The most distinctive residue of this site is an isoleucine on a target helix that is otherwise lined with acids. A binder has to cover that greasy patch and also answer the negative charge around it. The target is a STAS domain-containing protein from Planctomycetaceae, and the sequence shown may be only one domain of it.

Target sequence: MKTAQETFDVYQSGELCVIGFGDRDPLDISVPDCQDELNRLIEKTGGKALAVDMTGLKLIASGMLGLLASLNRDGVRVMLFNPSEDILEVLDITNLNQLISTHTVEV

The binder is a nanobody, numbered sequentially along the chain shown.

Starting design: DVQLQASGGGSVQAGGSLRLSCVASQNILNFVLMGWYRQVPGSQRERVALIVDEHSSYAGSVEGRFTISRDNAKNSIYLQMNNLKPEDSAVYYCRAAGRYEYWGQGTQVTVSS

Predicted starting complex, target first:
């Protein structure tokens, strides 16, 4: 079965889920489809935290960030790794930085 | 290719007002982030005002005096600058960022005391 229908790649699953968008441009990803896939991943794994690898991404739609932040209301701690300066600005302007933590790690 | 045309600069005395315009050559709904930056010679370009969807943010030095707005039908953003001060003198650039980043060519604002 091909995994090309998924909106993200799963790098790790469990109490901590780690995902990334791979070669996909998040601006081209269906937010409703990504929402369904994230909900299924969290339900299947019982995950309590989600780390999203943002390395190399220049920008992401505010609607996608809003989706990620909504998982916080479901008790899932959301973390973004290596967000660009522009992604940080969007988080700040939209006030989503209160629901999503960000982390910079050396590569 | 996207073009951003900035206009509305000029010379004004302190306390005056100016309105900057930035017209995009394509639908501005294609961008995630738009805004205004300014630069004086010898300094780094600094953020003045940003707009994302219905949210706006301002540099502390201009808050309460400047207002960014967007008109989707005209593919434009604006910067209304009130109570201008000499330290507001700079070249003002508009920016649009989405899949790619674009900058306008700039418009000079000069505020004399």
């Amino acid at each position: 079965m091909k995994t090309a229908q998924e909106t993200f790649d799963v790098y790790q699953s469990g109490e901590l889920c780690v995902i990334g968008f791979g070669d996909r441009d998040p601006l081209d990803i269906s937010v409703p489809d990504c929402q369904d896939e994230l909900n299924r991943l969290i339900e299947k794994t019982g995950g309590k935290a989600l780390a999203v690898d943002m390395t190399g991404l220049k920008l992401i739609a505010s609607g996608m960030l809003g989706l990620l932040a909504s998982l916080n209301r479901d008790g899932v701690r959301v973390m973004l790794f290596n967000p660009s300066e522009d992604i940080l600005e969007v988080l700040d302007i939209t006030n989503l930085n209160q629901l999503i933590s960000t982390h910079t790690v050396e590569v | 290719d996207v073009q951003l045309q900035a206009s509305g600069g000029g010379s004004v005395q302190a306390g005056g007002s100016l309105r900057l315009s930035c017209v995009a050559s394509q639908n501005i709904l294609n961008f995630v982030l738009m805004g205004w930056y300014r630069q004086v010679p010898g300094s780094q370009r600094e953020r003045v005002a940003l707009i994302v969807d219905e949210h706006s943010s301002y540099a502390g030095s201009v808050e309460g005096r400047f207002t960014i707005s967007r008109d989707n039908a005209k593919n434009s953003i604006y910067l209304q600058m009130n109570n201008l001060k000499p330290e507001d003198s700079a070249v003002y650039y508009c920016r649009a960022a989405g899949r790619y980043e674009y900058w306008g060519q700039g418009t000079q604002v000069t505020v004399s005391s």

The isoleucine is I93, and its helix also carries D86, E89, V90, D92 and T94. Nearby lie L27 and D28, the loop residues D25, L59, I60 and A61, and S62. In the starting design, CDR1 reached L59 through V32. CDR2 covered I93 with L50, V52, H55 and S57, while D53 hydrogen-bonded to S62. CDR3 brought charge: R95 paired with D86, R99 with D25 and D28, and E101 with the target's K58.

Every structure and every binding outcome below was estimated by computer from modelled interfaces; nothing was measured. Each design was compared with the reference, meaning the best design up to that point.

## S56M, S57N and R99L

Two mutations fell in CDR2 and one in CDR3. S56 only grazed I93, S57 lay against it, and R99 held salt bridges to D25 and D28. S56M added a long greasy chain, S57N a larger polar one, and R99L removed a positive charge.

Of the two, the reference was predicted to be the better binder, by a wide margin, and it stayed in place. The model gave no reliable placement for the new side chains. Losing the charge that faced two aspartates probably hurt, but the three mutations were not separated.

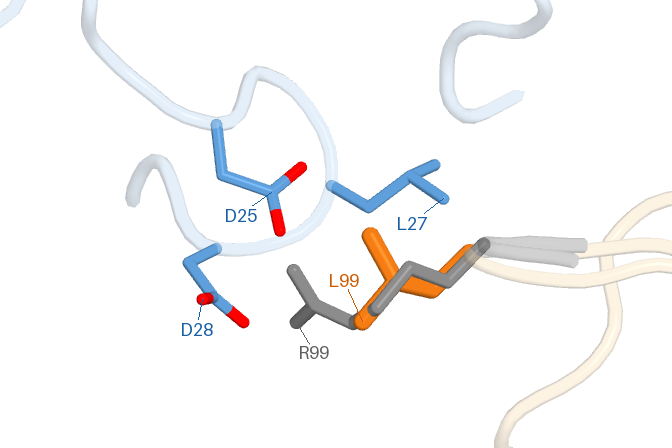
R99L in CDR3, with the old arginine in gray, the new leucine in orange and target residues D25, L27 and D28 in blue. Only one of the repeated predictions is pictured each time, with dashes for its possible hydrogen bonds; the text counts only contacts that most of the models share.

## L33M and Y100R

L33, in CDR1, made light contact with D86, E89 and V90. Y100, in CDR3, had no lasting contact with the target. L33M kept a greasy side chain but made it more flexible, and Y100R replaced an aromatic ring with a positive charge.

Relative to the reference, the pair was predicted to make the interaction neither stronger nor weaker, so the reference was kept. M33 settled more fully against D86 and E89, while R100 still touched nothing steadily. The extra contact at position 33 brought no visible gain, and the contacts do not say why.

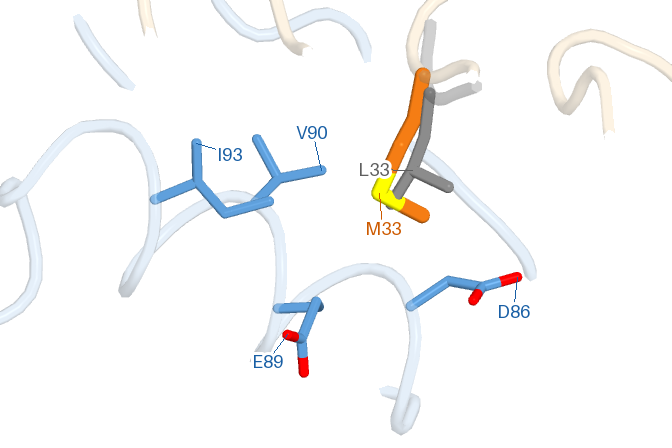
L33M in CDR1, drawn with target residues D86, E89, V90 and I93.

## S56T and R95D

S56T added a methyl group beside I93. R95D reversed the charge of the CDR3 arginine that paired with D86 and also sat near K58, a residue of like charge.

Binding was predicted to deteriorate severely against the reference, which was retained. No dependable pose came back for either new side chain. The likeliest reason is that D95 would place a negative charge where R95 had been answering D86, although S56T was changed at the same time.

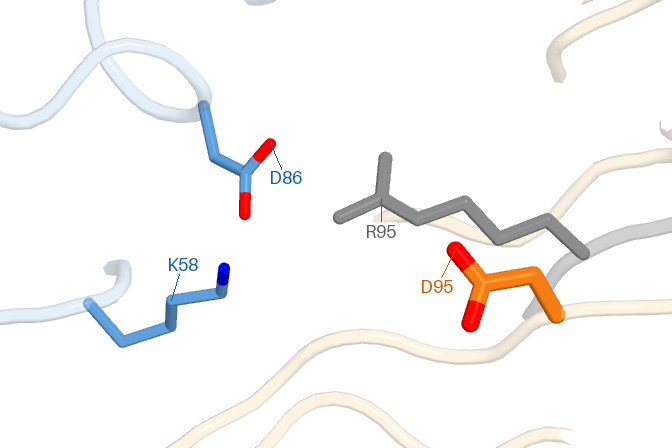
R95D in CDR3, drawn with target residues K58 and D86.

## S57N, R95N and G98D

S57 lay against I93, R95 paired with D86, and G98, in CDR3, brushed L27 and L59. S57N enlarged a polar side chain, R95N removed a charge without reversing it, and G98D put an acid beside two leucines.

The better predicted binder was the reference, again by a large margin, and it carried on unchanged. The modelled interface could not be trusted at any of the three positions. Loss of the R95 charge fits the result, as does an acid placed against leucines, but this design cannot tell them apart.

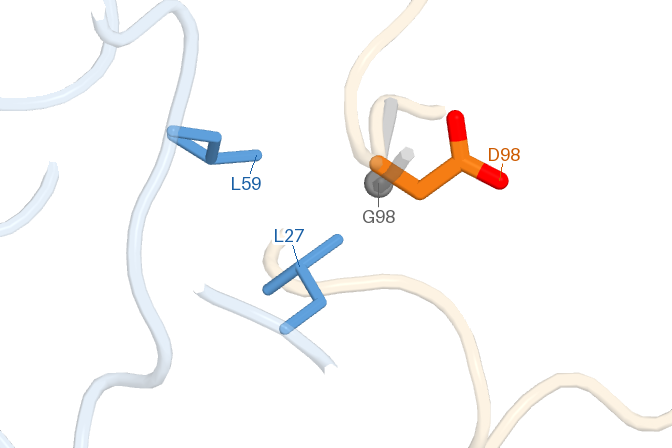
G98D in CDR3, drawn with target residues L27 and L59.

## H55N, S56T and R99K

H55 lay against I93 and T94 in CDR2, S56 grazed I93, and R99 bridged D25 and D28. H55N exchanged a ring for a smaller polar side chain, S56T added a methyl group, and R99K kept the positive charge on a different side chain.

This design was predicted to bind more strongly than the reference and replaced it, so N55, T56 and K99 were carried forward. N55 still covered I93, T56 touched it lightly, and K99 only skimmed D25 and L27. The contacts grew no richer, so they do not explain the gain.

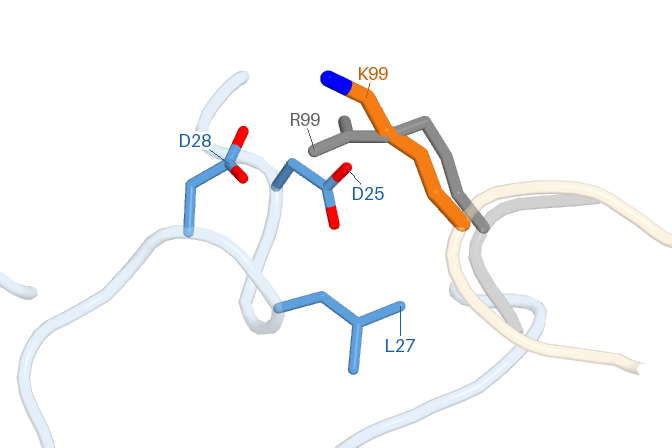
R99K in CDR3, drawn with target residues D25, L27 and D28.

## A97G and E101L

Both mutations were in CDR3. A97 made slight contact with L59, and E101 sat near K58, its opposite in charge. A97G removed a methyl group, and E101L exchanged an acid for a greasy side chain.

Relative to the reference, the interaction was predicted to be far weaker, and the reference stood. Neither G97 nor L101 was placed with confidence. Losing the acid near K58 may have contributed, but the glycine came with it and could matter as much.

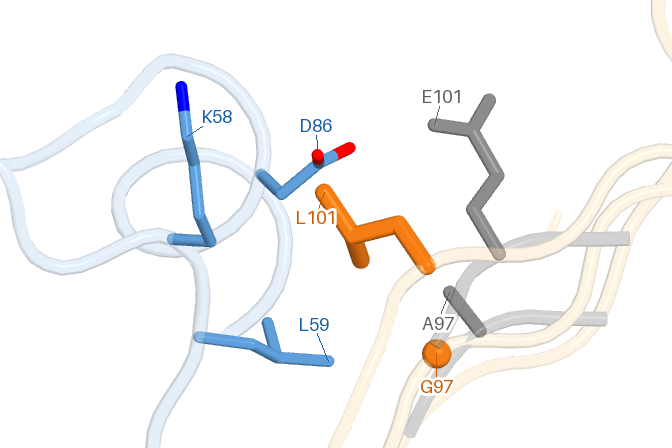
A97G and E101L in CDR3, drawn with target residues K58, L59 and D86.

## V32M and V52S

V32, in CDR1, rested on L27 and L59. V52, in CDR2, covered V90 and I93. V32M lengthened a greasy side chain, and V52S replaced one with a small polar group.

Binding was predicted to fall far below the reference, which was kept. Yet M32 reached more of the target: L59, I60, A61, S62 and V90. S52 kept I93 but lost V90, and the hydrogen bond from D53 to S62 disappeared. A polar serine probably suits the V90 and I93 surface less well than valine, though V32M may share the blame.

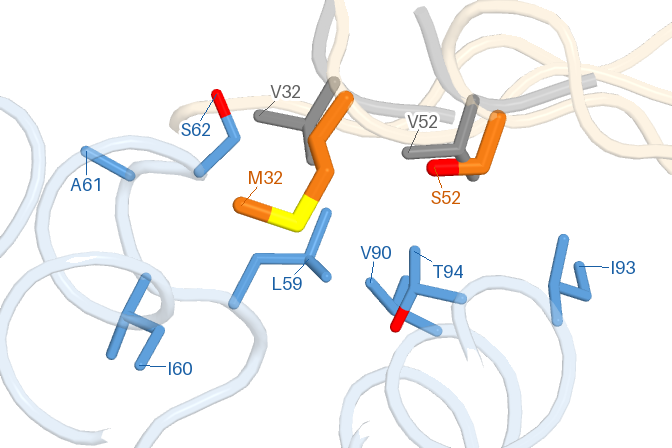
V32M and V52S, drawn with target residues L59, I60, A61, S62, V90, I93 and T94.

## I51V and T56S

Both residues belonged to CDR2 and met I93 only lightly. I51V trimmed one carbon from a greasy side chain, and T56S returned position 56 to its starting residue.

Neither design was predicted to be the better binder, and the reference did not change. V51 lost its light touch on I93, while S56 kept one. Both changes were small and at the margin of the contact, which probably explains why so little moved.

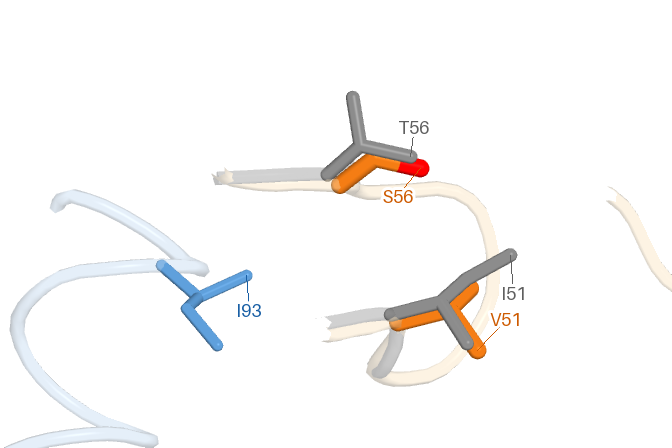
I51V and T56S in CDR2, drawn with target residue I93.

## E54D, T56S and K99R

E54, in CDR2, had no steady contact with the target. T56 grazed I93, and K99 skimmed D25 and L27. E54D shortened an acid, while T56S and K99R restored two starting residues.

Predicted binding held level with the reference, which remained. R99 recovered its salt bridges to D25 and D28, but S57 no longer lay against I93. With positions 56 and 99 back at their starting residues and no loss seen, H55N looks the likeliest source of the earlier gain, although E54D leaves some doubt.

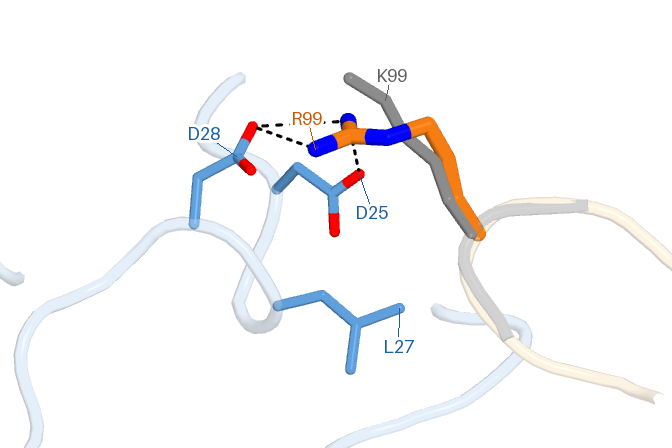
K99R in CDR3, drawn with target residues D25, L27 and D28.

## N55Y, T56I and G98A

N55 lay against I93, T56 touched it lightly, and G98 brushed L27 and L59. N55Y brought in a large aromatic ring, T56I a bulkier greasy side chain, and G98A a single methyl group.

The reference was predicted to be much the better binder and was retained. None of the new side chains had a believable position. Extra bulk at the I93 contact is a plausible cause, but the three mutations arrived together.

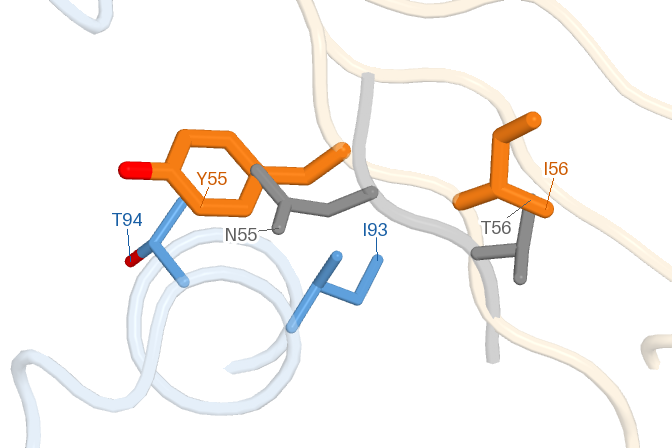
N55Y and T56I in CDR2, drawn with target residues I93 and T94.

## L50S, T56A and G98E

L50, in CDR2, lay against E89. T56 and G98 made only light contacts, with I93 and with L27 and L59. L50S replaced a greasy side chain with a small polar one, T56A removed a hydroxyl, and G98E introduced an acid.

Relative to the reference, the interaction was predicted to be neither stronger nor weaker, so no mutation was adopted. S50 hydrogen-bonded to E89, E98 also came near K58, and L33 moved onto D86. The new polar bond may have offset the lost greasy contact.

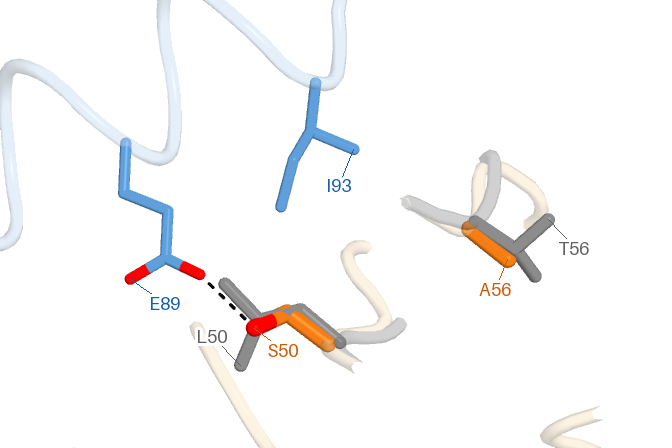
L50S and T56A in CDR2, drawn with target residues E89 and I93.

## L33I and S57K

L33 made light contact with D86, E89 and V90, and S57 lay against I93. L33I kept the size but moved the branch of a greasy side chain. S57K put a long positive chain at the acidic helix.

Binding was predicted to improve on the reference, and I33 and K57 joined the design carried forward. I33 settled against E89 and V90. K57 kept I93 and formed a salt bridge with D92, a natural match of opposite charges and the likeliest reason for the gain, though L33I was not tested apart from it.

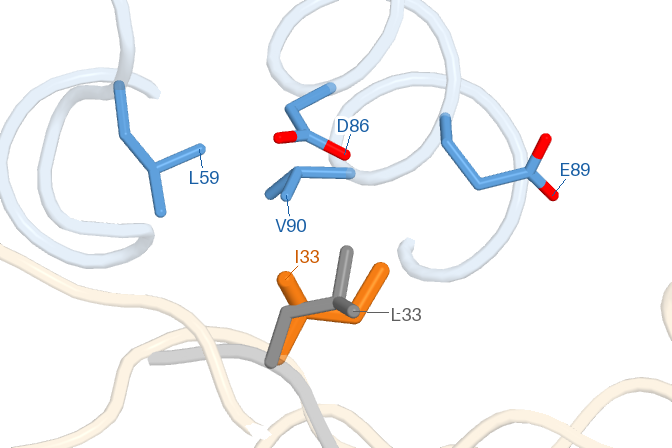
L33I in CDR1, drawn with target residues L59, D86, E89 and V90.

## N55L and K57S

N55 now covered I93 and T94, and K57 paired with D92 while touching I93. N55L made the first position greasy, and K57S restored the starting serine.

Of the two, the reference was predicted to bind far better, and it was kept. L55 held the same two neighbors, and S57 still met I93, but the salt bridge to D92 was gone. That lost charge pair probably accounts for part of the drop; N55L could account for the rest.

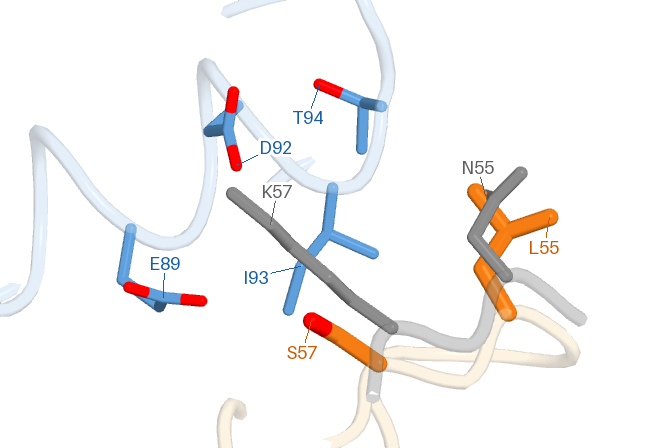
N55L and K57S in CDR2, drawn with target residues E89, D92, I93 and T94.

## D53N and G98Q

D53 hydrogen-bonded to S62 from CDR2, and G98 brushed L27 and L59 from CDR3. D53N removed a negative charge at nearly constant size, and G98Q added a long polar side chain.

The interaction was predicted to become much weaker, and the reference stayed. N53 kept the bond to S62 and Q98 gained contact with L27, while V32 lost A61 and K57 no longer lay along D92. These modest shifts do not explain so large a fall.

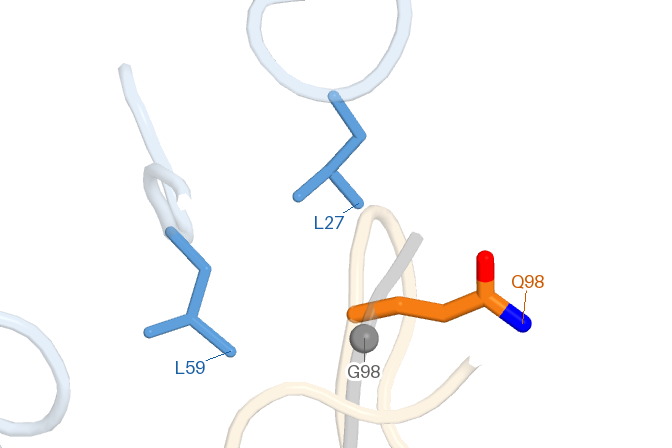
G98Q in CDR3, drawn with target residues L27 and L59.

## L50M and V52I

L50 lay against E89, and V52 covered V90, I93 and T94. L50M gave a longer, more flexible greasy side chain, and V52I added one carbon.

Binding was predicted to be worse than the reference, so neither mutation was kept. M50 reached I93 as well as E89, I52 lost T94, and K57 gained a salt bridge with E89. The added contacts did not bring a gain; the larger side chain at position 52 may fit less well.

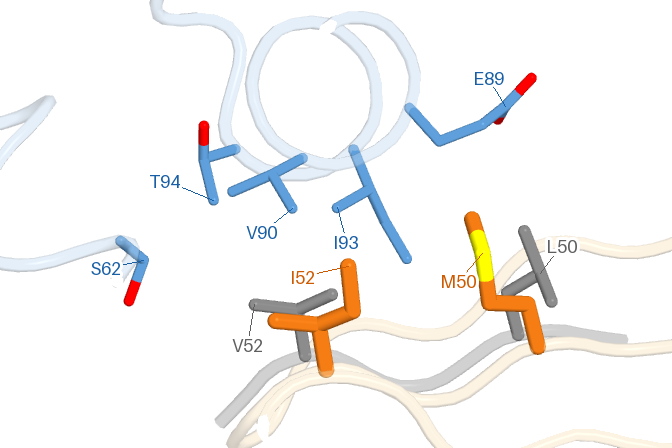
L50M and V52I in CDR2, drawn with target residues S62, E89, V90, I93 and T94.

## N55L, T56M and A97D

N55 covered I93 and T94, T56 grazed I93, and A97 made slight contact with L59. N55L and T56M made CDR2 greasier, while A97D put an acid in CDR3.

The reference was predicted to be the better binder by a wide margin and remained. L55 and M56 kept their neighbors. D97 paired with K58 but also came close to D86, and V52 lost V90. Repulsion between D97 and D86 is one likely cost, with the CDR2 changes still in question.

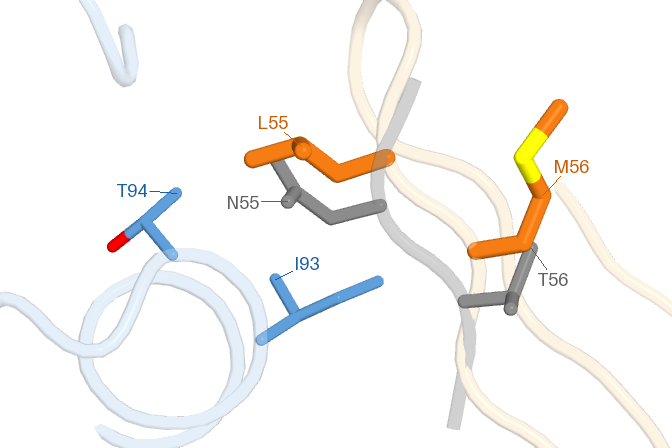
N55L and T56M in CDR2, drawn with target residues I93 and T94.

## I33L and A97P

I33 lay against E89 and V90, and A97 met L59 lightly. I33L restored the starting leucine, and A97P introduced a rigid residue into CDR3.

Relative to the reference, the pair was predicted to weaken the interaction, and the reference held. L33 and P97 both met D86, and K57 and E101 gained salt bridges with E89 and K58. More contacts came with weaker predicted binding, and they do not show why.

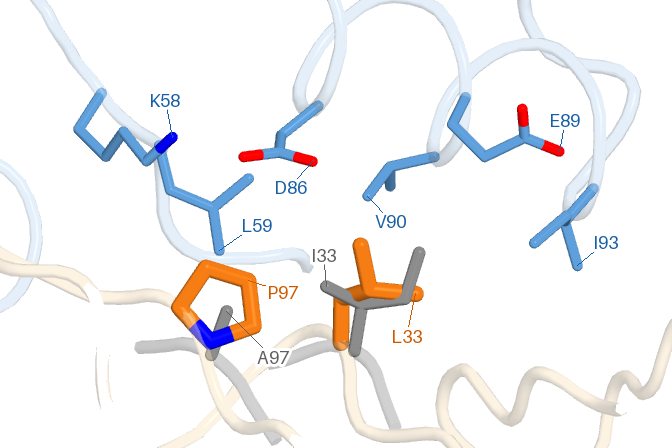
I33L and A97P, drawn with target residues K58, L59, D86, E89, V90 and I93.

## L50M and Y100G

L50 lay against E89, and Y100 still had no steady contact with the target. L50M lengthened a greasy side chain, and Y100G removed a large aromatic one.

This design was predicted to bind better than the reference and took its place, with M50 and G100 added. M50 met both E89 and I93, and I33 moved onto L59 and D86. Greasy contact with I93 suits methionine, but M50 had made it beside V52I too, so the effect of Y100G remains open.

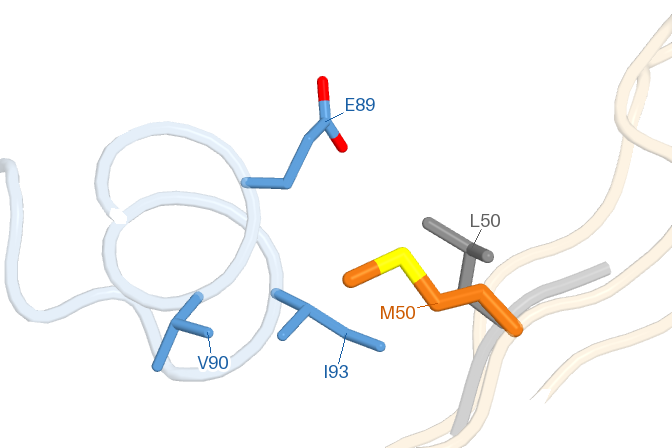
L50M in CDR2, drawn with target residues E89, V90 and I93.

## The best design

That last design was the overall best, predicted to bind far better than the start. It carried L33I, L50M, H55N, S56T, S57K, R99K and Y100G.

Final design: DVQLQASGGGSVQAGGSLRLSCVASQNILNFVIMGWYRQVPGSQRERVAMIVDENTKYAGSVEGRFTISRDNAKNSIYLQMNNLKPEDSAVYYCRAAGKGEYWGQGTQVTVSS

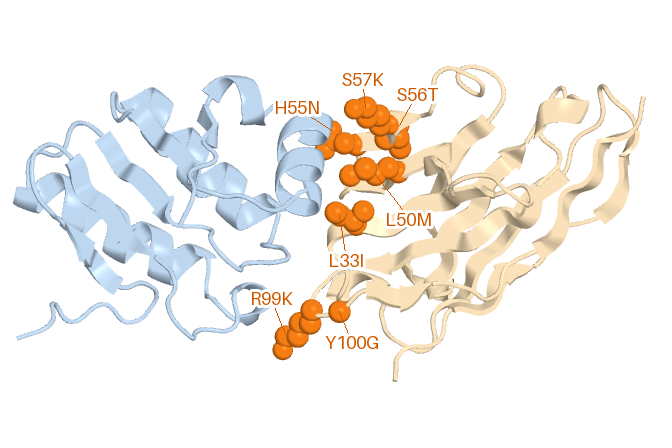
The whole final complex, with the target in pale blue, the binder in pale orange and the side chains that differ from the start as orange spheres.

## What this target wants from a binder

The predictions favored greasy, mid-sized side chains over L59, V90 and I93, surrounded by positive charges facing the acids. V32, I33, M50 and V52 filled the first role. Position 50 also tolerated serine, but V52 looked less forgiving: serine and isoleucine there both appeared in weaker designs, each with a partner mutation.

N55 was the favored residue beside I93; leucine and tyrosine appeared only in much weaker designs, never alone. K57 was favored for its pairing with D92. R95 was worth keeping opposite D86, since both replacements came with large losses. Position 99 accepted lysine or arginine, while leucine appeared in a much weaker design. In the final model, framework R47 also paired with E89.

The predictions advised caution with D53, A97 and E101, whose every replacement came in a weaker design, always in company. G98 was mixed: glutamate held steady, but alanine, aspartate and glutamine accompanied large losses. Positions 51, 54 and 100 had room for change, as did 56 for small residues. Above all, they argued against new negative charge near D86 and against judging a design by its number of contacts.